Designing a minibinder against a fungal peptidylprolyl isomerase

This site poses a problem of mixed chemistry. On the target, a peptidylprolyl isomerase from Dikarya, hydrophobic side chains from strands and loops lie among charged groups and exposed backbone. A binder has to cover the nonpolar surface while compensating the polar groups for any water it displaces. Every structure and outcome here comes from computed models, not from measurement.

Target sequence: MRSFIPAVIISLAAFAVAKEEAPTDLHIETTFMPEDCKVKAKAGDKIKVHYTGTLFDTGVQFDSSIPRGNPLPLTLGVGQVIKGWDQGLLDMCVGEHRKLTIPAFLAYGERGAGGVIPPNAALVFTTELVSLDSKSPSSDEL

Starting binder sequence: MSVNEAFEYFLEFVQDMKDQNGGLDEKDKLFFMIDFENFMEQRKEEITPEQKEEFIEKFLKLLDKQ

Predicted starting complex, target first:
């Protein structure tokens, strides 16, 4: 039972969290993989994604589709979303969950996004692929 | 992909959310404005002044309609 550091020590470790280095590259971690994955998302596919986005440096949530119950519809790989998503959602199975840790240059860069995303902010997204419509002409059925 | 094709995909992105949800709420509008500014910034060297005015006008019209 006592395998964890007490909460007080974790509070003092907030200085260590402030010292964590921002990612220099896209980091993709599968946090849940469905048992059956027949089709994977590819560029040109229409997908629907549930997500929660937080700032890497502070852990502050800036957006989530979860409370609204409506996944975000998008066409993958065409620049509708930040580059970290277009790269990090490739090859997802329907029902797969991923944690994406996205460096600023694959998100909103030095400019950020007025009052919501600070300049040079790395982002963390938890994502779930809710649905996939694979009609890409670049995919031969064979 | 040409900047005009990319902009058509961006308009489709907005329209798909409108179609799914029967409109856009204020949070949707906020994040689409953020995403539009990011689109324009990332392609600023490809966008002529004439295209910039056209893209802004079309986007704002789409954002304000039900």
């Amino acid at each position: 039972m006592r395998s964890f550091i007490p909460a007080v020590i974790i509070s003092l470790a907030a200085f260590a969290v402030a010292k964590e280095e921002a990612p220099t590259d896209l980091h993709i971690e599968t946090t849940f993989m469905p048992e059956d994955c027949k089709v994977k998302a590819k560029a040109g596919d229409k997908i629907k994604v549930h997500y929660t986005g937080t700032l890497f440096d502070t852990g502050v949530q800036f957006d989530s589709s979860i409370p609204r119950g409506n996944p975000l519809p998008l066409t993958l790989g065409v620049g509708q979303v930040i580059k970290g998503w277009d790269q990090g959602l490739l090859d997802m199975c329907v029902g797969e969950h991923r944690k994406l840790t996205i460096p600023a240059f694959l998100a909103y860069g030095e400019r950020g996004a007025g009052g919501v995303i600070p300049p040079n902010a790395a982002l963390v997204f938890t994502t779930e692929l809710v649905s996939l419509d694979s009609k890409s002409p670049s995919s031969d059925e064979l | 992909m040409s900047v005009n094709e990319a902009f058509e995909y961006f308009l489709e992105f907005v329209q798909d959310m409108k179609d799914q949800n029967g409109g856009l709420d204020e949070k949707d509008k906020l994040f689409f404005m953020i995403d539009f500014e990011n689109f324009m910034e990332q392609r600023k060297e490809e966008i002529t002044p004439e295209q910039k005015e056209e893209f802004i006008e079309k986007f704002l019209k789409l954002l304000d309609k039900q």

The 66-residue binder presents two helices to the target. On helix 1, Phe13 and Met17 lie against the target stretch from Leu72 to Leu74, while Glu12 and Asp16 pair with target Lys46. On helix 2, Lys27 and Asp28 pair with target Asp63 and Arg68 respectively, and Ile34, Asp35 and Asn38 meet target Tyr108. Each candidate is made from, and compared with, the parent, meaning the best design so far. All mutations are in the binder.

1. For Asp28→Ser, predicted binding to the target is lower. Asp28, on helix 2, forms a salt bridge with target Arg68, whereas the shorter, neutral serine only grazes it. Binder Asn21 also loses contact with target Asn70. The missing charge pair is the likely cost, and the parent keeps its aspartate.

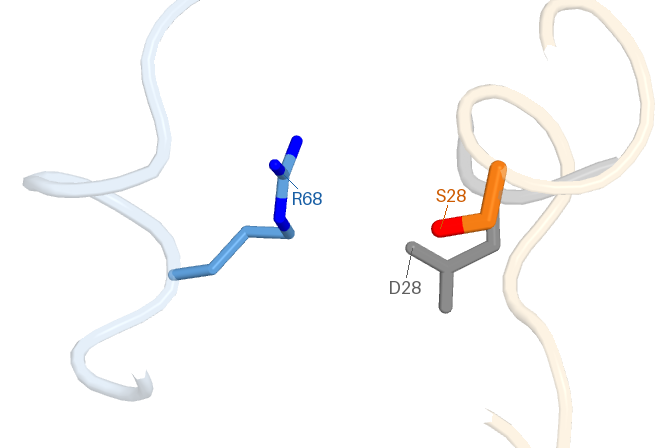
Asp28→Ser beside target Arg68, with the old side chain in gray, the new one in orange and the target in blue. In every panel, a dashed line is a polar contact in that particular model; the text follows the consensus of the predictions, so the two can differ.

2. Modelling Phe13→Trp suggests essentially unchanged binding. Phe13, on helix 1, nestles among target Leu72, Leu74, Gln80 and Val81. Tryptophan keeps these neighbours and adds a hydrogen bond to the backbone of target Pro73, but nearby packing is lost, including that of binder Met17 against target Leu72. A larger aromatic ring seems to fit without net benefit, and the parent stays.

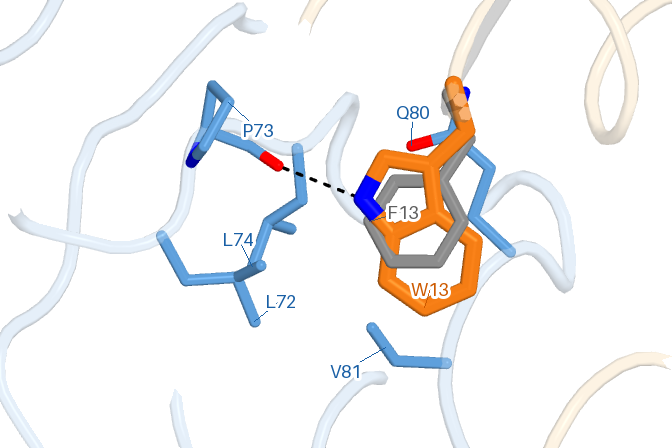
Phe13→Trp among target Leu72, Pro73, Leu74, Gln80 and Val81.

3. If the binder is given Glu12→Met, Asp25→Glu, Lys27→Met and Phe31→Tyr, it is expected to bind far worse. No reliable placement on the target emerges, so the new contacts are unknown. In the parent, Glu12 and Lys27 form salt bridges with target Lys46 and Asp63, loop residue Asp25 skims target Arg68, and Phe31 rests on target Phe62, Asp63 and Val116. Methionine cannot preserve either salt bridge, which may contribute, but no single mutation can be blamed. The set is dropped.

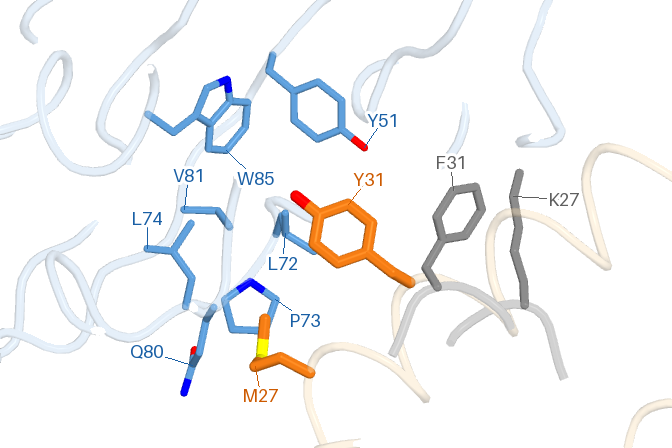
Phe31→Tyr and Lys27→Met with target Tyr51, Leu72, Pro73, Leu74, Gln80, Val81 and Trp85.

4. The variant with Asn4→Tyr, Leu30→Lys, Gln42→Glu and Lys65→Glu is predicted to bind about as well as the parent. Binder positions 4 and 65 make no lasting target contact before or after, and Leu30 and Gln42 give up only marginal contacts with target Val116 and Lys83. Elsewhere, binder Glu12 gains a hydrogen bond to target Thr75, while binder Asp35 loses its bond to target Tyr108. These peripheral substitutions appear tolerable together, but none is kept.

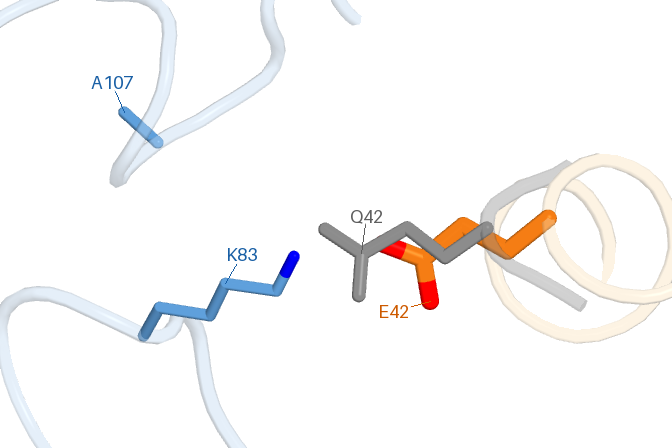
Gln42→Glu near target Lys83 and Ala107.

5. Calculations indicate that Asn21→Thr, Glu37→Asp, Asn38→Gly and Glu41→Gln are together about neutral toward complex formation. Thr21 and Gln41 preserve the packing against target Asn70 and Arg111 respectively. Asp37 gains a salt bridge with that arginine, while Gly38, having no side chain, nearly loses touch with target Tyr108. Gains and losses along helix 2 may cancel, and the parent is unchanged.

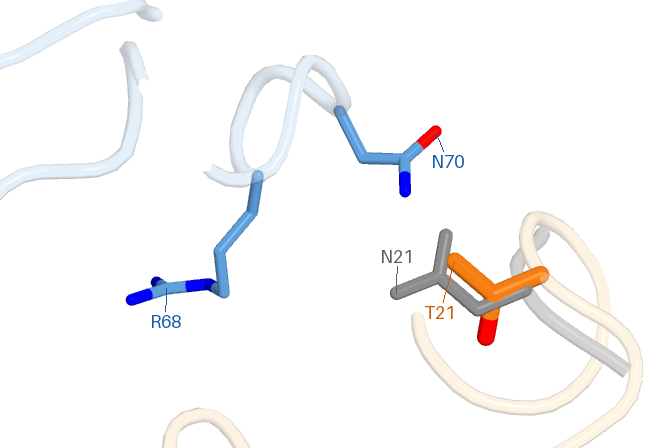
Asn21→Thr near target Arg68 and Asn70.

6. Following Gln42→His, the modelled complex shows severely impaired binding. Both side chains merely brush target Lys83 from helix 2. Binder Asn21 loses its contact with target Asn70, and binder Asp35 its hydrogen bond to target Tyr108, but candidate 4 shares those losses without penalty. The contacts therefore do not explain the drop. Histidine is not carried forward.

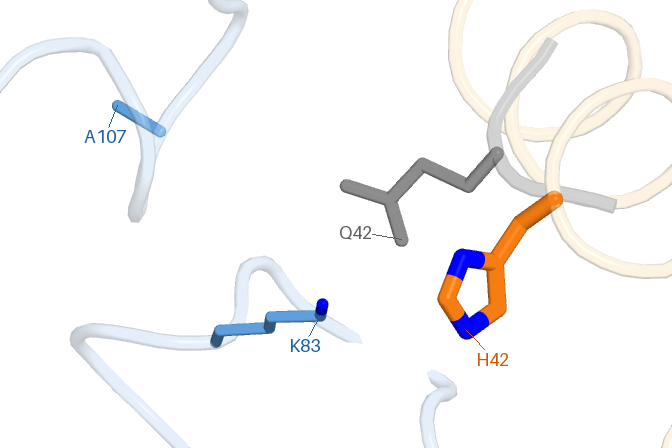
Gln42→His near target Lys83 and Ala107.

7. For Phe13→Leu, computed binding is much lower. Leucine still touches target Leu74 and Gln80 but no longer reaches Leu72 or Val81. Since tryptophan is tolerated here, hydrophobicity alone appears insufficient: the patch probably needs the breadth of an aromatic ring. Phe13 stays.

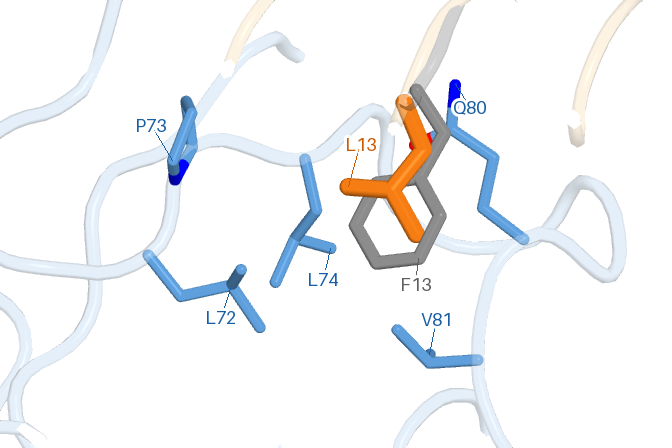
Phe13→Leu among target Leu72, Pro73, Leu74, Gln80 and Val81.

8. Modelling Phe13→Thr suggests far poorer binding. Threonine touches target Pro73 and hydrogen-bonds to target Gln80, but abandons the target's Leu72, Leu74 and Val81. The backbone hydrogen bond between binder Tyr9 and target Gln80 also disappears. A new polar contact apparently cannot repay the loss of so much nonpolar packing, and the mutation is discarded.

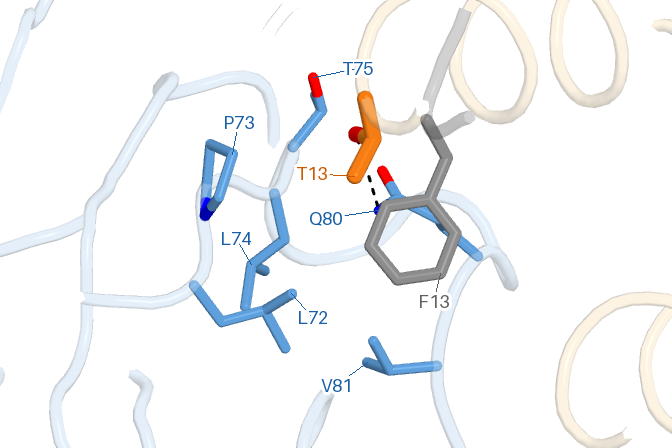
Phe13→Thr with target Leu72, Pro73, Leu74, Thr75, Gln80 and Val81.

9. If the binder is given Tyr9→Pro, Phe13→Met, Phe31→Arg and Gln42→Trp, it is expected to bind far worse. Pro9 gives up the tyrosine's hold on target Val78 and Gln80 and, lacking an amide hydrogen, may disturb helix 1. Met13 misses target Leu72 and Val81. Arg31 gains a hydrogen bond to target Tyr51 and a salt bridge with target Asp63, but approaches the positive charge of target Arg68. Trp42 lies against target Gly79 and Lys83. The possible penalties cannot be separated, and the parent stays.

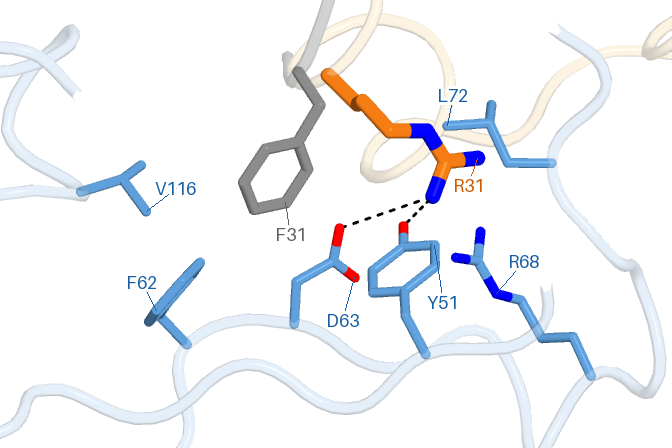
Phe31→Arg among target Tyr51, Phe62, Asp63, Arg68, Leu72 and Val116.

10. The variant with Met1→Phe, Glu12→Gln, Phe13→Glu and Asp25→Thr is predicted to bind much less avidly than the parent. Its position on the target is too uncertain to assign contacts. Met1 originally rests on target Val78, and Asp25 hardly engages the target. Gln12 lacks the charge that pairs with target Lys46, and Glu13 would offer a carboxylate to a largely nonpolar patch. Both are plausible liabilities, though neither is isolated here. None of the mutations is retained.

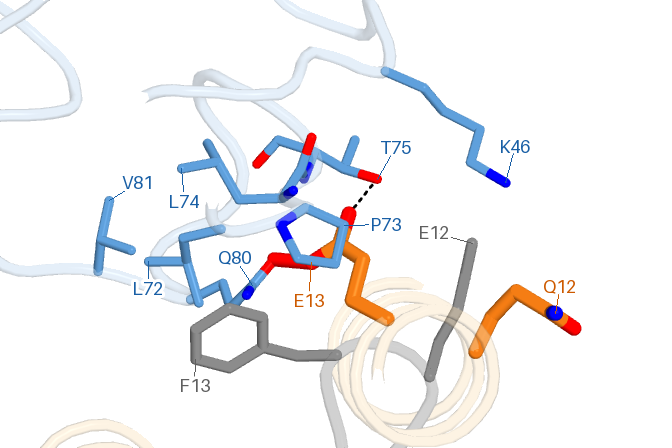
Phe13→Glu and Glu12→Gln with target Lys46, Leu72, Pro73, Leu74, Thr75, Gln80 and Val81.

11. Calculations indicate that Asp35→Lys favors complex formation. Both residues hydrogen-bond from helix 2 to target Tyr108, which is chemically reasonable because a tyrosine hydroxyl can donate or accept. Binder Phe31 shifts from target Phe62 to Leu72, but it also does so in candidates 2 and 5 without benefit. Lysine's reach or charge may suit this spot, although the contacts give no clear reason. This candidate becomes the parent.

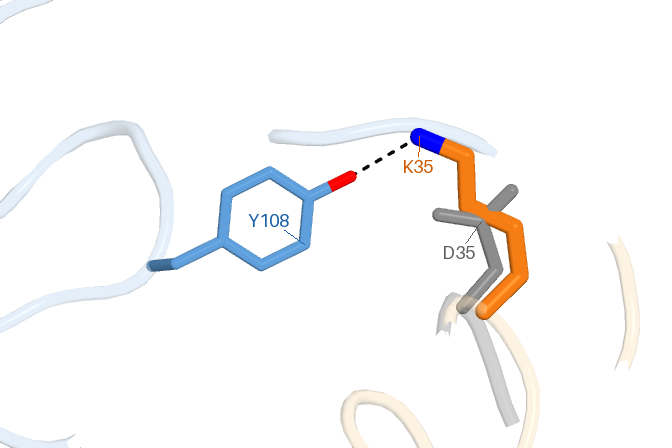
Asp35→Lys beside target Tyr108.

12. Following Met17→Phe, the modelled complex shows improved binding. In the current parent, Met17 on helix 1 contacts only target Pro73. Phenylalanine keeps that contact and extends to target Leu72 and Arg68. A flat, rigid ring can lie against both aliphatic groups and arginine, so wider coverage probably explains the gain. Phe17 joins Lys35 in the parent.

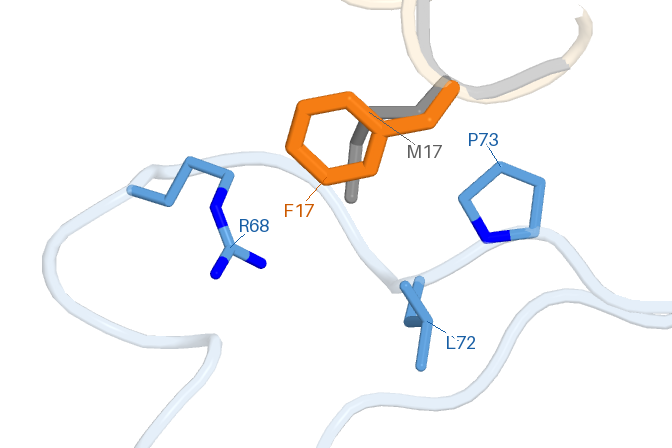
Met17→Phe with target Arg68, Leu72 and Pro73.

13. For Gln42→Glu, predicted binding is steady. Like glutamine, glutamate only skims target Lys83, and it adds a faint contact with target Ala107. No salt bridge forms, which suggests that simply placing an opposite charge nearby achieves little. The parent keeps Gln42.

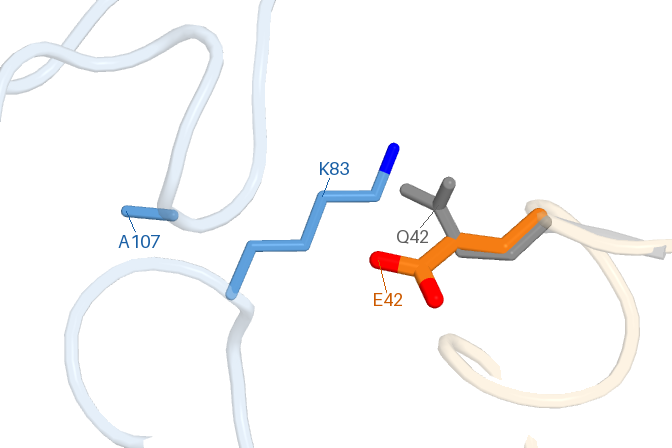
Gln42→Glu alongside target Lys83 and Ala107.

14. Modelling Glu12→Arg suggests poorer binding. Glu12, on helix 1, forms a salt bridge with target Lys46, whereas arginine finds no stable partner. Binder Asp16 also loses its packing against target Pro73. The simplest reading is that the target lysine prefers an acidic neighbour, and Glu12 remains.

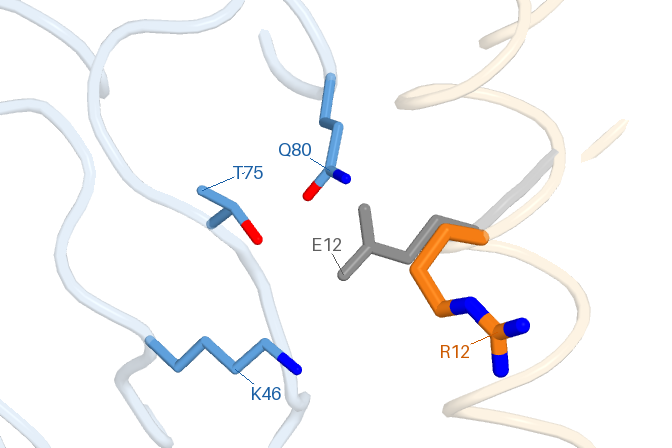
Glu12→Arg near target Lys46, Thr75 and Gln80.

15. If the binder is given Phe13→Asn, it is expected to bind far worse. Asparagine hydrogen-bonds to target Gln80 and the backbone of target Pro73, but loses the ring's packing against target Leu72 and Leu74. Binder Lys35 also switches from target Tyr108 to the backbone of Gln80. As with threonine, hydrogen bonds seem a poor substitute for aromatic bulk, and the parent stays.

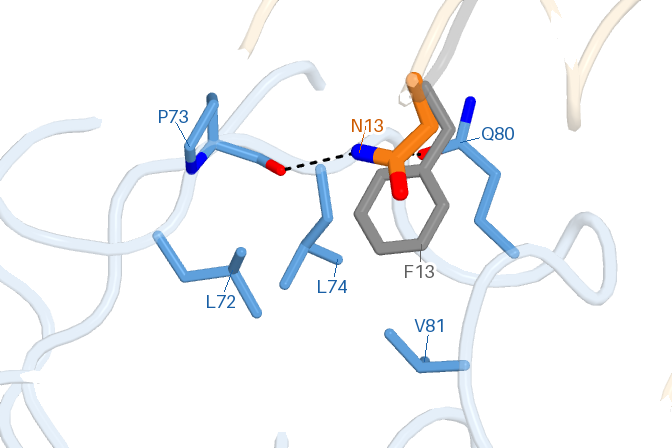
Phe13→Asn among target Leu72, Pro73, Leu74, Gln80 and Val81.

16. The variant with Asn38→Leu, Glu41→Arg, Gln42→Glu and Glu46→Leu is predicted to bind more avidly than the parent. All lie on helix 2. Leu38 maintains the contact with target Tyr108 using a more hydrophobic side chain. Arg41 still lies against target Arg111, despite their like charges, and adds hydrogen bonds to the backbone of target Tyr108 and Gly112. Position 42 remains marginal, and position 46 stays off the interface. Leu38 and Arg41 are plausible contributors, but the gain belongs to the whole set, which is carried forward.

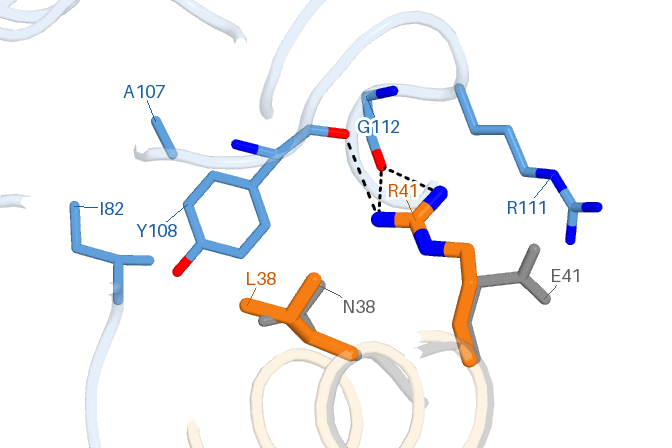
Glu41→Arg and Asn38→Leu with target Ile82, Ala107, Tyr108, Arg111 and Gly112.

17. Calculations indicate that Phe17→Met, Lys35→Asp, Arg41→Glu and Glu42→Gln together disfavor complex formation. Each restores a starting residue. Met17 keeps target Pro73 but loses Arg68 and Leu72, Asp35 still bonds to target Tyr108, and Gln42 stays peripheral. Glu41 trades the hydrogen bonds to the target backbone for a salt bridge with target Arg111. That attractive pairing does not rescue the set, whose decline is consistent with undoing candidates 11 and 12, although the individual shares are unknown. The parent is retained.

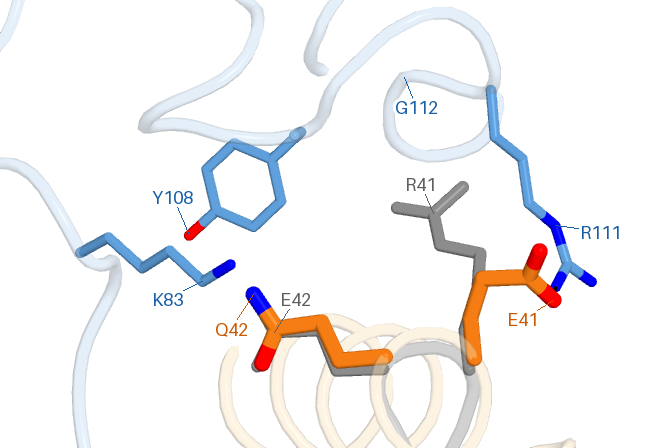
Arg41→Glu and Glu42→Gln with target Lys83, Tyr108, Arg111 and Gly112.

The best design overall is candidate 16, which carries Met17→Phe, Asp35→Lys, Asn38→Leu, Glu41→Arg, Gln42→Glu and Glu46→Leu. Its interface is modelled with confidence, and its predicted binding is far better than that of the starting design.

Final binder sequence: MSVNEAFEYFLEFVQDFKDQNGGLDEKDKLFFMIKFELFMRERKELITPEQKEEFIEKFLKLLDKQ

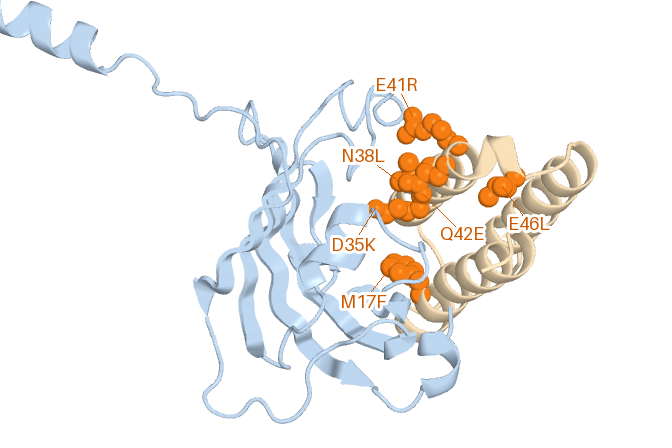
The whole final complex, with the target in pale blue, the binder in pale orange and the side chains that differ from the start as orange spheres.

For this target, the predictions favor an aromatic centre on binder helix 1. Position 13 needs a broad ring, phenylalanine or tryptophan, against target Leu72, Leu74, Gln80 and Val81, and phenylalanine at position 17 extends the cover over target Pro73 and Arg68. Around this centre they favor acidic side chains at binder positions 12 and 28, paired with target Lys46 and Arg68. On helix 2, they favor lysine over aspartate at position 35, facing target Tyr108. Leu38 against that tyrosine and Arg41 reaching the nearby target backbone are also favored, though only as part of a group.

The predictions argue against smaller or polar residues at binder position 13, even those that add hydrogen bonds, and against breaking the salt bridges at positions 12 and 28. They also disfavor histidine at position 42, where glutamine and glutamate serve about equally well.